Scientist: The target is a DUF4258 domain-containing protein from the DPANN group.

Target sequence: MKIRRIIIEELAQEKILGHGLEIVEVENGMLFGNPKFLNDRYGRYLAITHHNRYITVVFEYINLDAHVITAYKSSDWQIILYKRK

Starting binder: GLSSAEEYRRHLRKFAARMRKQAEKYGVEPSKITAKIALEALDILEEELGDDFDFLMFAAFEGEEDSPEKRRFMRAFFEAAKKVIAAQ

In silico complex, binder last:
Amino acid sequence: MKIRRIIIEELAQEKILGHGLEIVEVENGMLFGNPKFLNDRYGRYLAITHHNRYITVVFEYINLDAHVITAYKSSDWQIILYKRK
Amino acid sequence: GLSSAEEYRRHLRKFAARMRKQAEKYGVEPSKITAKIALEALDILEEELGDDFDFLMFAAFEGEEDSPEKRRFMRAFFEAAKKVIAAQ
């Protein structure tokens, strides 16, 4: 999947911070964490990636842009999927 | 920090602990679901489910508590686990 830009608007930033993540952590994970992507079959994507720790980023993919909806620390099953790919 | 293999094993132990909570429902003694058994069962499951593996695993853990997708994943997982246990 090619991602041109990562867009994190104020509502998504509030959710990310509320989960105890930093915005830079999400950006760096998406750009440099070698993300692995899942599709929920309803137009949303999950990126399982890392920046110092495993995180999961929920986003909509529109015209090569990733519009981030939220992010949180990855669960064990998500880390297992990451490592199996 | 831990090596990638050690991290994987750590998360497999936590995953196995989660699966032990379901084991009796599917006819498997919980104590037999070790990290090693869970890993080997996932290998069998990924082979059997093919392209459906990621989706069913996602549905099992992010979807409704009692769904056809979750039941399919859990049944397949514990049938694979039984095969691995029997081959010990």
């Amino acid at each position: 999947m090619k991602i041109r830009r990562i867009i994190i608007e104020e509502l998504a930033q509030e959710k990310i911070l509320g989960h105890g993540l930093e915005i830079v952590e999400v950006e760096n994970g998406m750009l440099f964490g070698n993300p692995k992507f899942l599709n929920d079959r309803y137009g949303r994507y999950l990126a399982i990636t890392h920046h110092n720790r495993y995180i999961t980023v929920v986003f909509e993919y529109i015209n090569l842009d990733a519009h981030v909806i939220t992010a949180y620390k990855s669960s064990d099953w998500q880390i297992i999927l990451y490592k199996r790919k | 920090g831990l090596s990638s293999a050690e991290e994987y094993r750590r998360h497999l132990r936590k995953f196995a602990a989660r699966m032990r909570k379901q084991a009796e429902k599917y006819g498997v003694e919980p104590s037999k679901i070790t990290a090693k058994i869970a890993l080997e069962a996932l290998d069998i499951l990924e082979e059997e489910l093919g392209d459906d593996f990621d989706f069913l695993m996602f549905a099992a853990f992010e979807g409704e508590e009692d769904s056809p997708e979750k039941r399919r994943f859990m049944r397949a997982f514990f049938e694979a686990a039984k095969k691995v246990i029997a081959a010990q």

Colleague: All structures and outcomes here come from computational prediction, with nothing measured in an assay.

Scientist: The first variant makes K14R, F55Y and E62D in the binder. Lys14, Phe55 and Glu62 lie against target Asp76, Arg41 and Trp77, respectively. How does it fare?

Colleague: It ranks lower than the start. Arg14 adds a salt bridge to Asp76 and Tyr55 stays on Arg41, but the shorter Asp62 only grazes target Tyr72. Trp77 gains binder Arg18 while losing positions 58 and 62, which may be the cost.

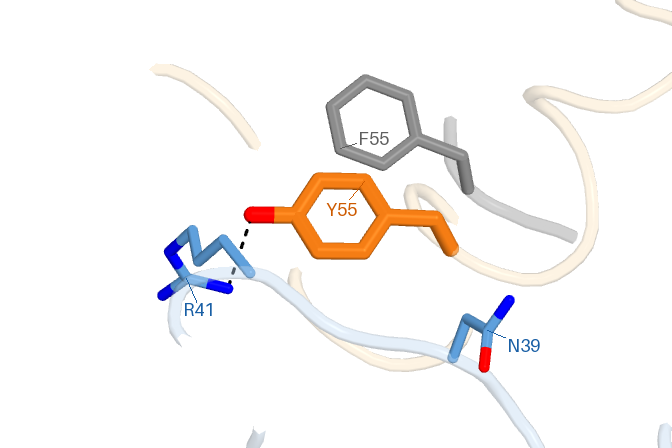
F55Y beside target Asn39 and Arg41, with the old side chain gray, the new one orange and target residues blue. In every panel, a dashed line is a polar contact in that particular model; the discussion ignores those that don't recur across predictions.

Scientist: What about F58Q? Phe58, in the binder's third helix, rests on target Asp40, Leu46 and Trp77.

Colleague: It scores about level, so the start remains the working design. Glutamine reaches the same three residues, suggesting that this partly polar patch doesn't need an aromatic ring.

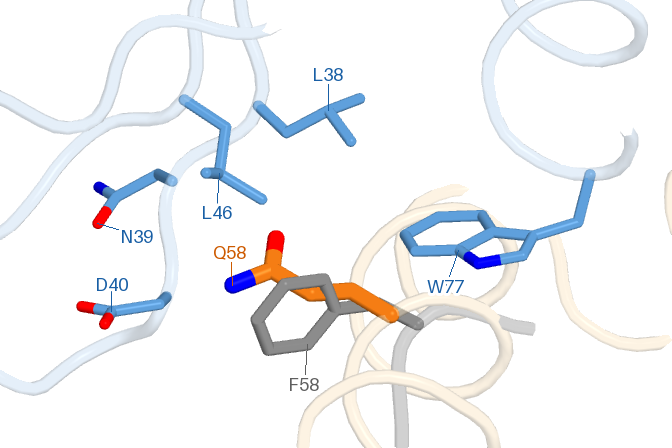
F58Q with target Leu38, Asn39, Asp40, Leu46 and Trp77.

Scientist: Next are Y8K, R18K and E62R. Tyr8 lies along target Ile80, Lys83 and Arg84, hydrogen bonding to the last. Arg18 brushes target Trp77, and Glu62 sits against it.

Colleague: The calculation heavily disfavors this variant and finds no reliable binding mode. Replacing Tyr8's ring with a positive charge near Lys83 and Arg84 is a plausible cause, though the mutations can't be separated.

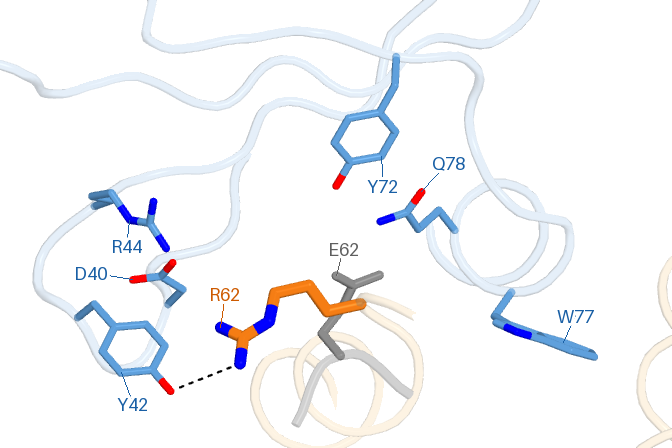
E62R with target Asp40, Tyr42, Arg44, Tyr72, Trp77 and Gln78.

Scientist: And G63D? Gly63 is in a binder loop and has no lasting contact with the target.

Colleague: That scores below the working design. Asp63 finds no partner either. Binder Met57 gains target Ile80 as Leu12 loses it, and Phe58 trades target Asp40 and Trp77 for Gln78. Removing a flexible glycine may shift the neighboring helix.

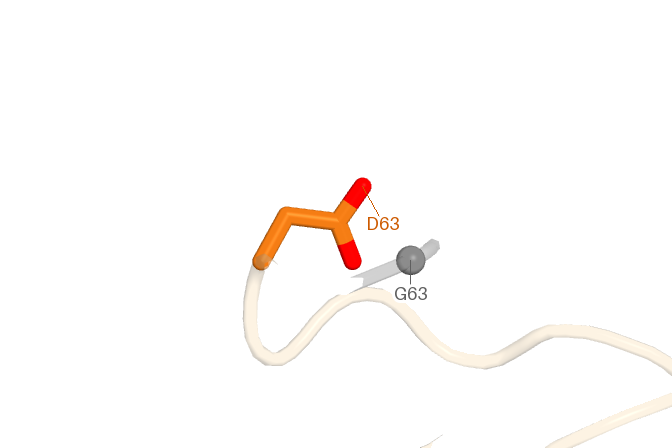
G63D, with the old binder laid onto the new pose and no target residue near enough to draw.

Scientist: Suppose we combine S4E, L42E and F58W. Ser4 hydrogen bonds to target Lys83, Leu42's backbone does so to target Arg84, and Phe58 covers its patch by Trp77.

Colleague: The variant ranks far lower, with no dependable placement on the target. Tryptophan might crowd that patch, or glutamate might unsettle the binder's second helix, but no contacts are available to decide.

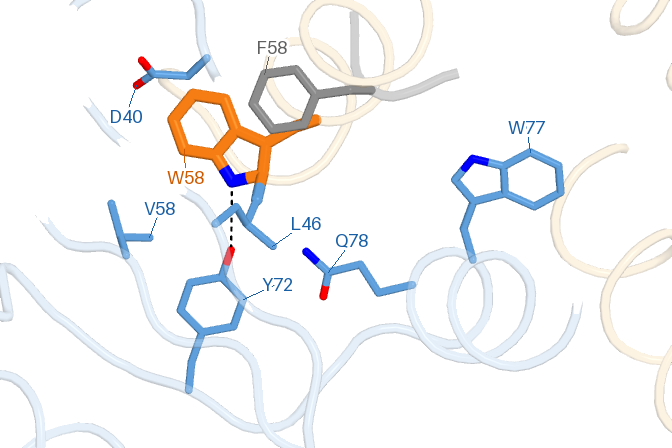
F58W with target Asp40, Leu46, Val58, Tyr72, Trp77 and Gln78.

Scientist: What does L12N do? Leu12, in the binder's first helix, touches target Ile80.

Colleague: The modelled interaction gets much weaker, and the complex becomes uncertain. Asparagine is polar and a poor helix former, so it probably disrupts hydrophobic packing, whether against Ile80 or within the binder.

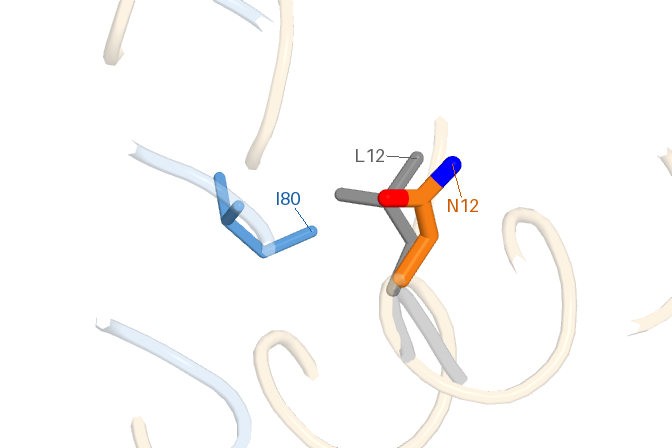
L12N beside target Ile80.

Scientist: Then there's F61V, where the binder's phenylalanine leans on target Trp77.

Colleague: It is disfavored by the calculation. Val61 only skims Trp77 and Gln78, and binder Phe58 loses Asp40 and Trp77. New contacts from binder Arg18, Met19 and Met57 don't compensate. Valine is probably too short to cover the tryptophan's ring.

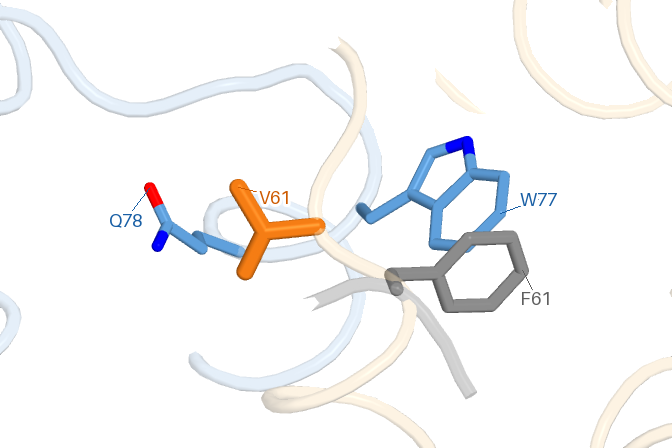
F61V with target Trp77 and Gln78.

Scientist: How about Y8H, K14V and R18E, all in the first helix? Tyr8 spans target Ile80, Lys83 and Arg84, Lys14 meets Asp76, and Arg18 is at the edge of Trp77.

Colleague: Together they rank lower. Val14 still touches Asp76, Glu18 has no steady partner, and binder His11 picks up Ile80. His8 keeps only Lys83, so losing tyrosine's reach and its hydrogen bond to Arg84 is a likely contributor.

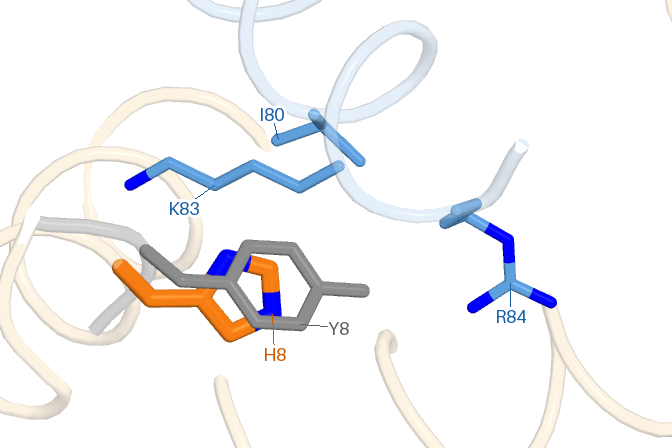
Y8H with target Ile80, Lys83 and Arg84.

Scientist: Take S4P, L39F and E46T. Ser4 hydrogen bonds to target Lys83, while Leu39 grazes target Arg84 and Glu46 forms a salt bridge with it.

Colleague: This scores far below the working design, and no trustworthy pose emerges. Threonine can't replace Glu46's charge, which may matter, though the proline or the bulky phenylalanine could also be responsible.

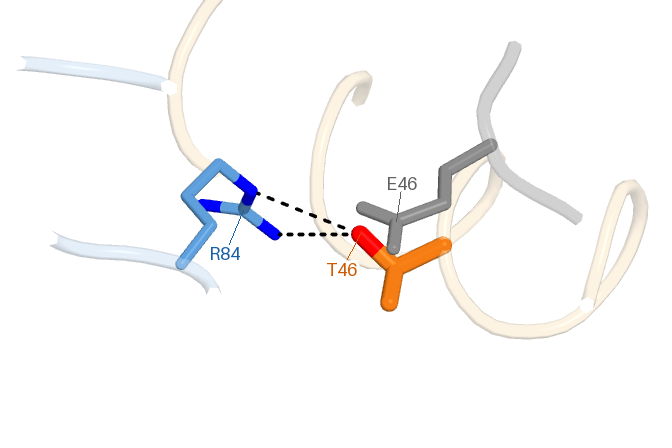
E46T beside target Arg84.

Scientist: What happens with L12R, L42M and F61N? The original residues meet target Ile80, Arg84 and Trp77, respectively, Leu42 through its backbone.

Colleague: The modelled interaction weakens sharply, and the binder's position is unresolved. Two hydrophobic side chains become charged or polar. That fits the earlier losses at positions 12 and 61, without showing which dominates.

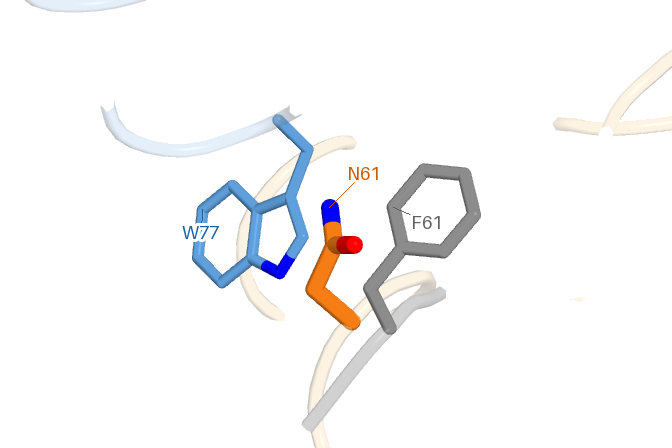
F61N beside target Trp77, with the variant laid onto the earlier design's pose.

Scientist: Now L39D alone. Leu39, in the binder's second helix, makes only glancing contact with target Arg84.

Colleague: It is favored by the calculation and becomes the working design. Asp39 forms a salt bridge to Arg84, joining binder Asp43 and Glu46, and this added charge pairing probably explains the gain. Binder Leu42 now also rests on Arg84 and His11 on Asp76. Leu12 loses Ile80, hinting that its value lies partly in the binder's own fold.

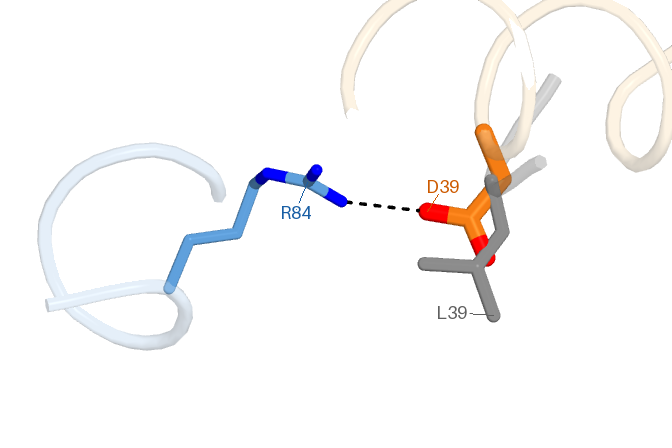
L39D beside target Arg84.

Scientist: On that background, what about D54W? Asp54, in the third helix, touches target Leu38 and makes a salt bridge with target Lys85.

Colleague: It ranks much lower. Trp54 contacts target Leu38, Ile48, Leu81 and Lys85, but the salt bridge is gone and binder Phe58 loses Asp40. Extra hydrophobic surface apparently can't replace a small acidic residue near the target's lysines.

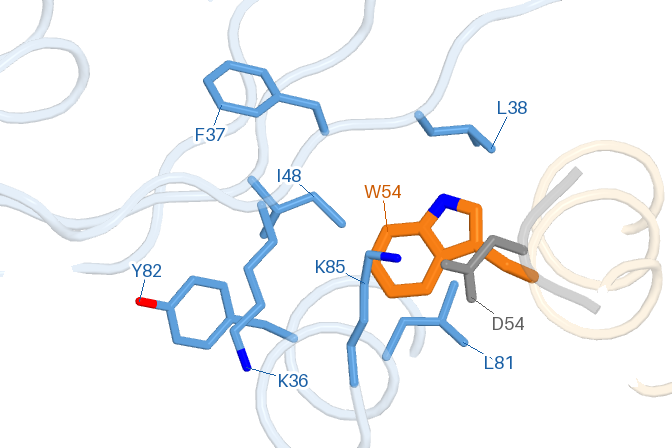
D54W with target Lys36, Phe37, Leu38, Ile48, Leu81, Tyr82 and Lys85.

Scientist: Consider F58Q, F61M and G63D together. Phe58 now lies on target Asn39, Asp40 and Leu46, Phe61 is on Trp77, and Gly63 has no stable partner.

Colleague: The modelled interaction gets stronger, and all three are carried forward. Gln58 meets Asp40 and Trp77, Met61 keeps Trp77, and Asp63 forms a salt bridge to target Arg41. Binder Asp54 switches from target Lys85 to Lys36. Earlier, F58Q alone was neutral and G63D alone was disfavored, so context seems to matter. Flexible side chains may let the loop reach Arg41, but Asp39 is also present now, and no single mutation can be credited.

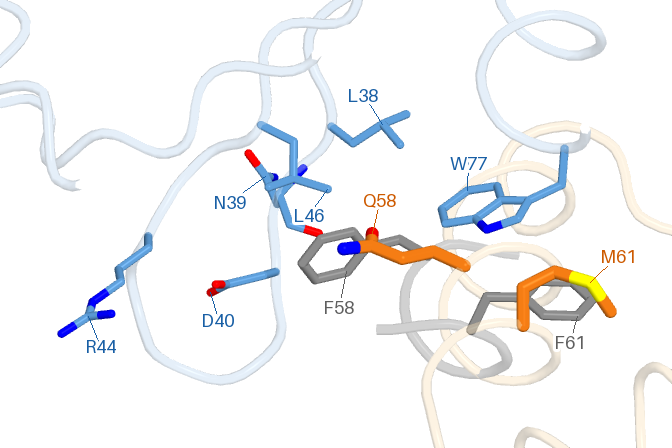
F58Q and F61M with target Leu38, Asn39, Asp40, Arg44, Leu46 and Trp77.

Scientist: What if that glutamine, which touches target Asp40 and Trp77, changes through Q58M?

Colleague: The variant scores below the working design. Met58 moves to target Gln78 and Leu81. The binder's first helix gains contacts, but Asp54 loses its salt bridge to target Lys36, and Asp63 and Glu69 lose theirs to Arg41. Phenylalanine and glutamine could both sit by Asp40, so methionine's drift may pull the binder away from that side.

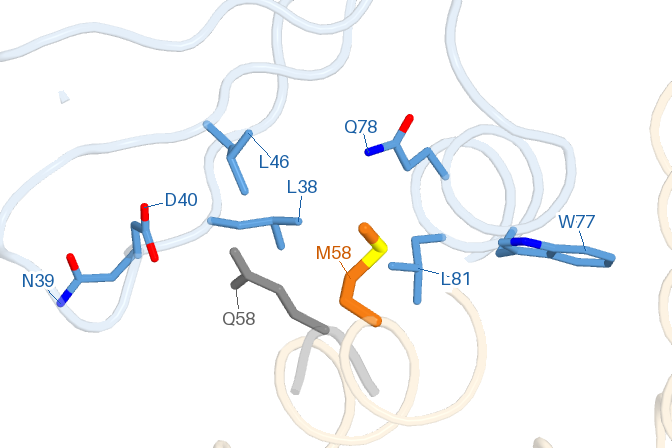
Q58M with target Leu38, Asn39, Asp40, Leu46, Trp77, Gln78 and Leu81.

Scientist: Next come K14N, K32E and K36E. Binder Lys14 rests on target Asp76, while binder Lys32 and Lys36 have no persistent target contact.

Colleague: This ranks higher and becomes the working design. Asn14 stays on Asp76 and adds a hydrogen bond. Binder His11 gains Ile80, and Ser4 loses its bond to Lys83. Neither glutamate engages the target directly, though a more negative binder may suit this site's lysines and arginines. The hydrogen bond, the charge or both could be responsible.

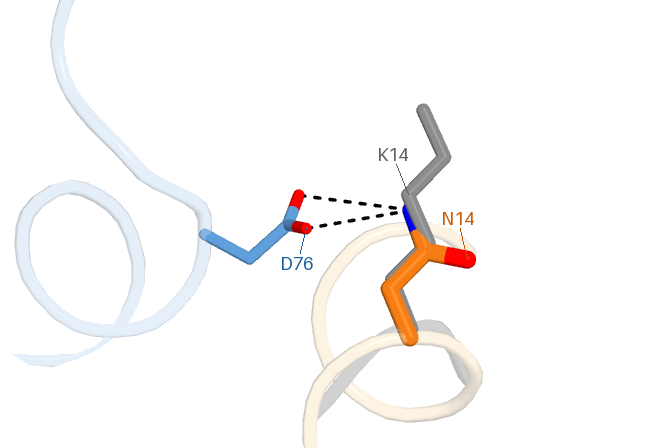
K14N beside target Asp76.

Scientist: And N14Q, E46R and E62D? Asn14 hydrogen bonds to target Asp76, Glu46 pairs with target Arg84, and Glu62 lies against Trp77.

Colleague: The calculation strongly disfavors them and gives no convincing complex. Arg46 would put a positive charge against Arg84, making repulsion the leading suspect. E62D also appeared in another lower-ranking variant, so it may contribute.

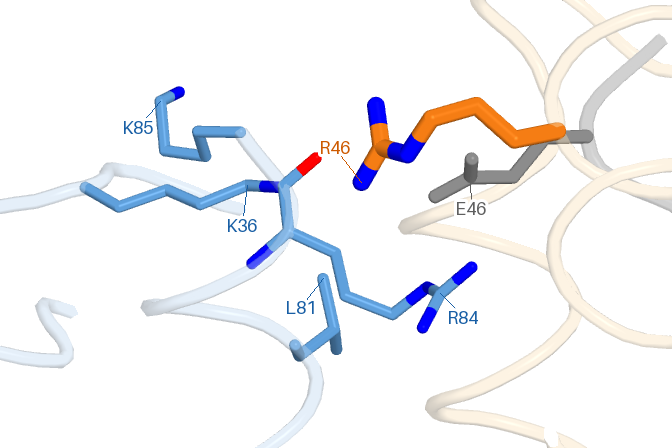
E46R with target Lys36, Leu81, Arg84 and Lys85.

Scientist: Which design comes out best overall?

Colleague: The one carrying K14N, K32E, K36E, L39D, F58Q, F61M and G63D. It ranks far above the start, with a confidently predicted interface.

Final binder: GLSSAEEYRRHLRNFAARMRKQAEKYGVEPSEITAEIADEALDILEEELGDDFDFLMQAAMEDEEDSPEKRRFMRAFFEAAKKVIAAQ

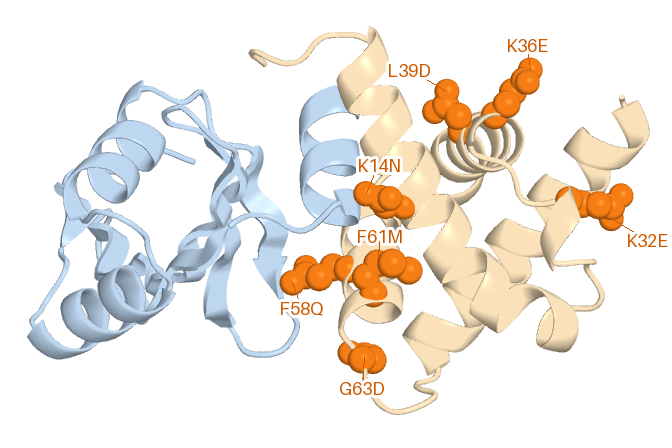
The final complex, with the target pale blue, the binder pale orange and side chains that differ from the start as orange spheres.

Scientist: So what does this target want from a binder?

Colleague: The predictions favor hydrophobic cover for the target's helix, flanked by acidic residues. Binder Tyr8 spans Ile80, Lys83 and Arg84, Phe15 covers Ile80, and Phe53 and Met57 meet Leu81. Target Trp77 takes side chains with reach, here Met57, Gln58, Met61 and Glu62, and Leu12 is best kept hydrophobic.

Around that center, target Arg84 pairs with binder Asp39, Asp43 and Glu46, and target Lys36 with Asp54. Target Arg41 has Phe55 against it and pairs with Glu69 and Asp63, the latter favored only in combination. Target Asp76 takes hydrogen bonds from His11 and Asn14.

The single mutations argue against a polar residue at binder position 12, bulk in place of Asp54, a short side chain at 61 and methionine at 58. Less directly, the combined variants warn against replacing Tyr8, shortening Glu62 or removing the negative charge at 46.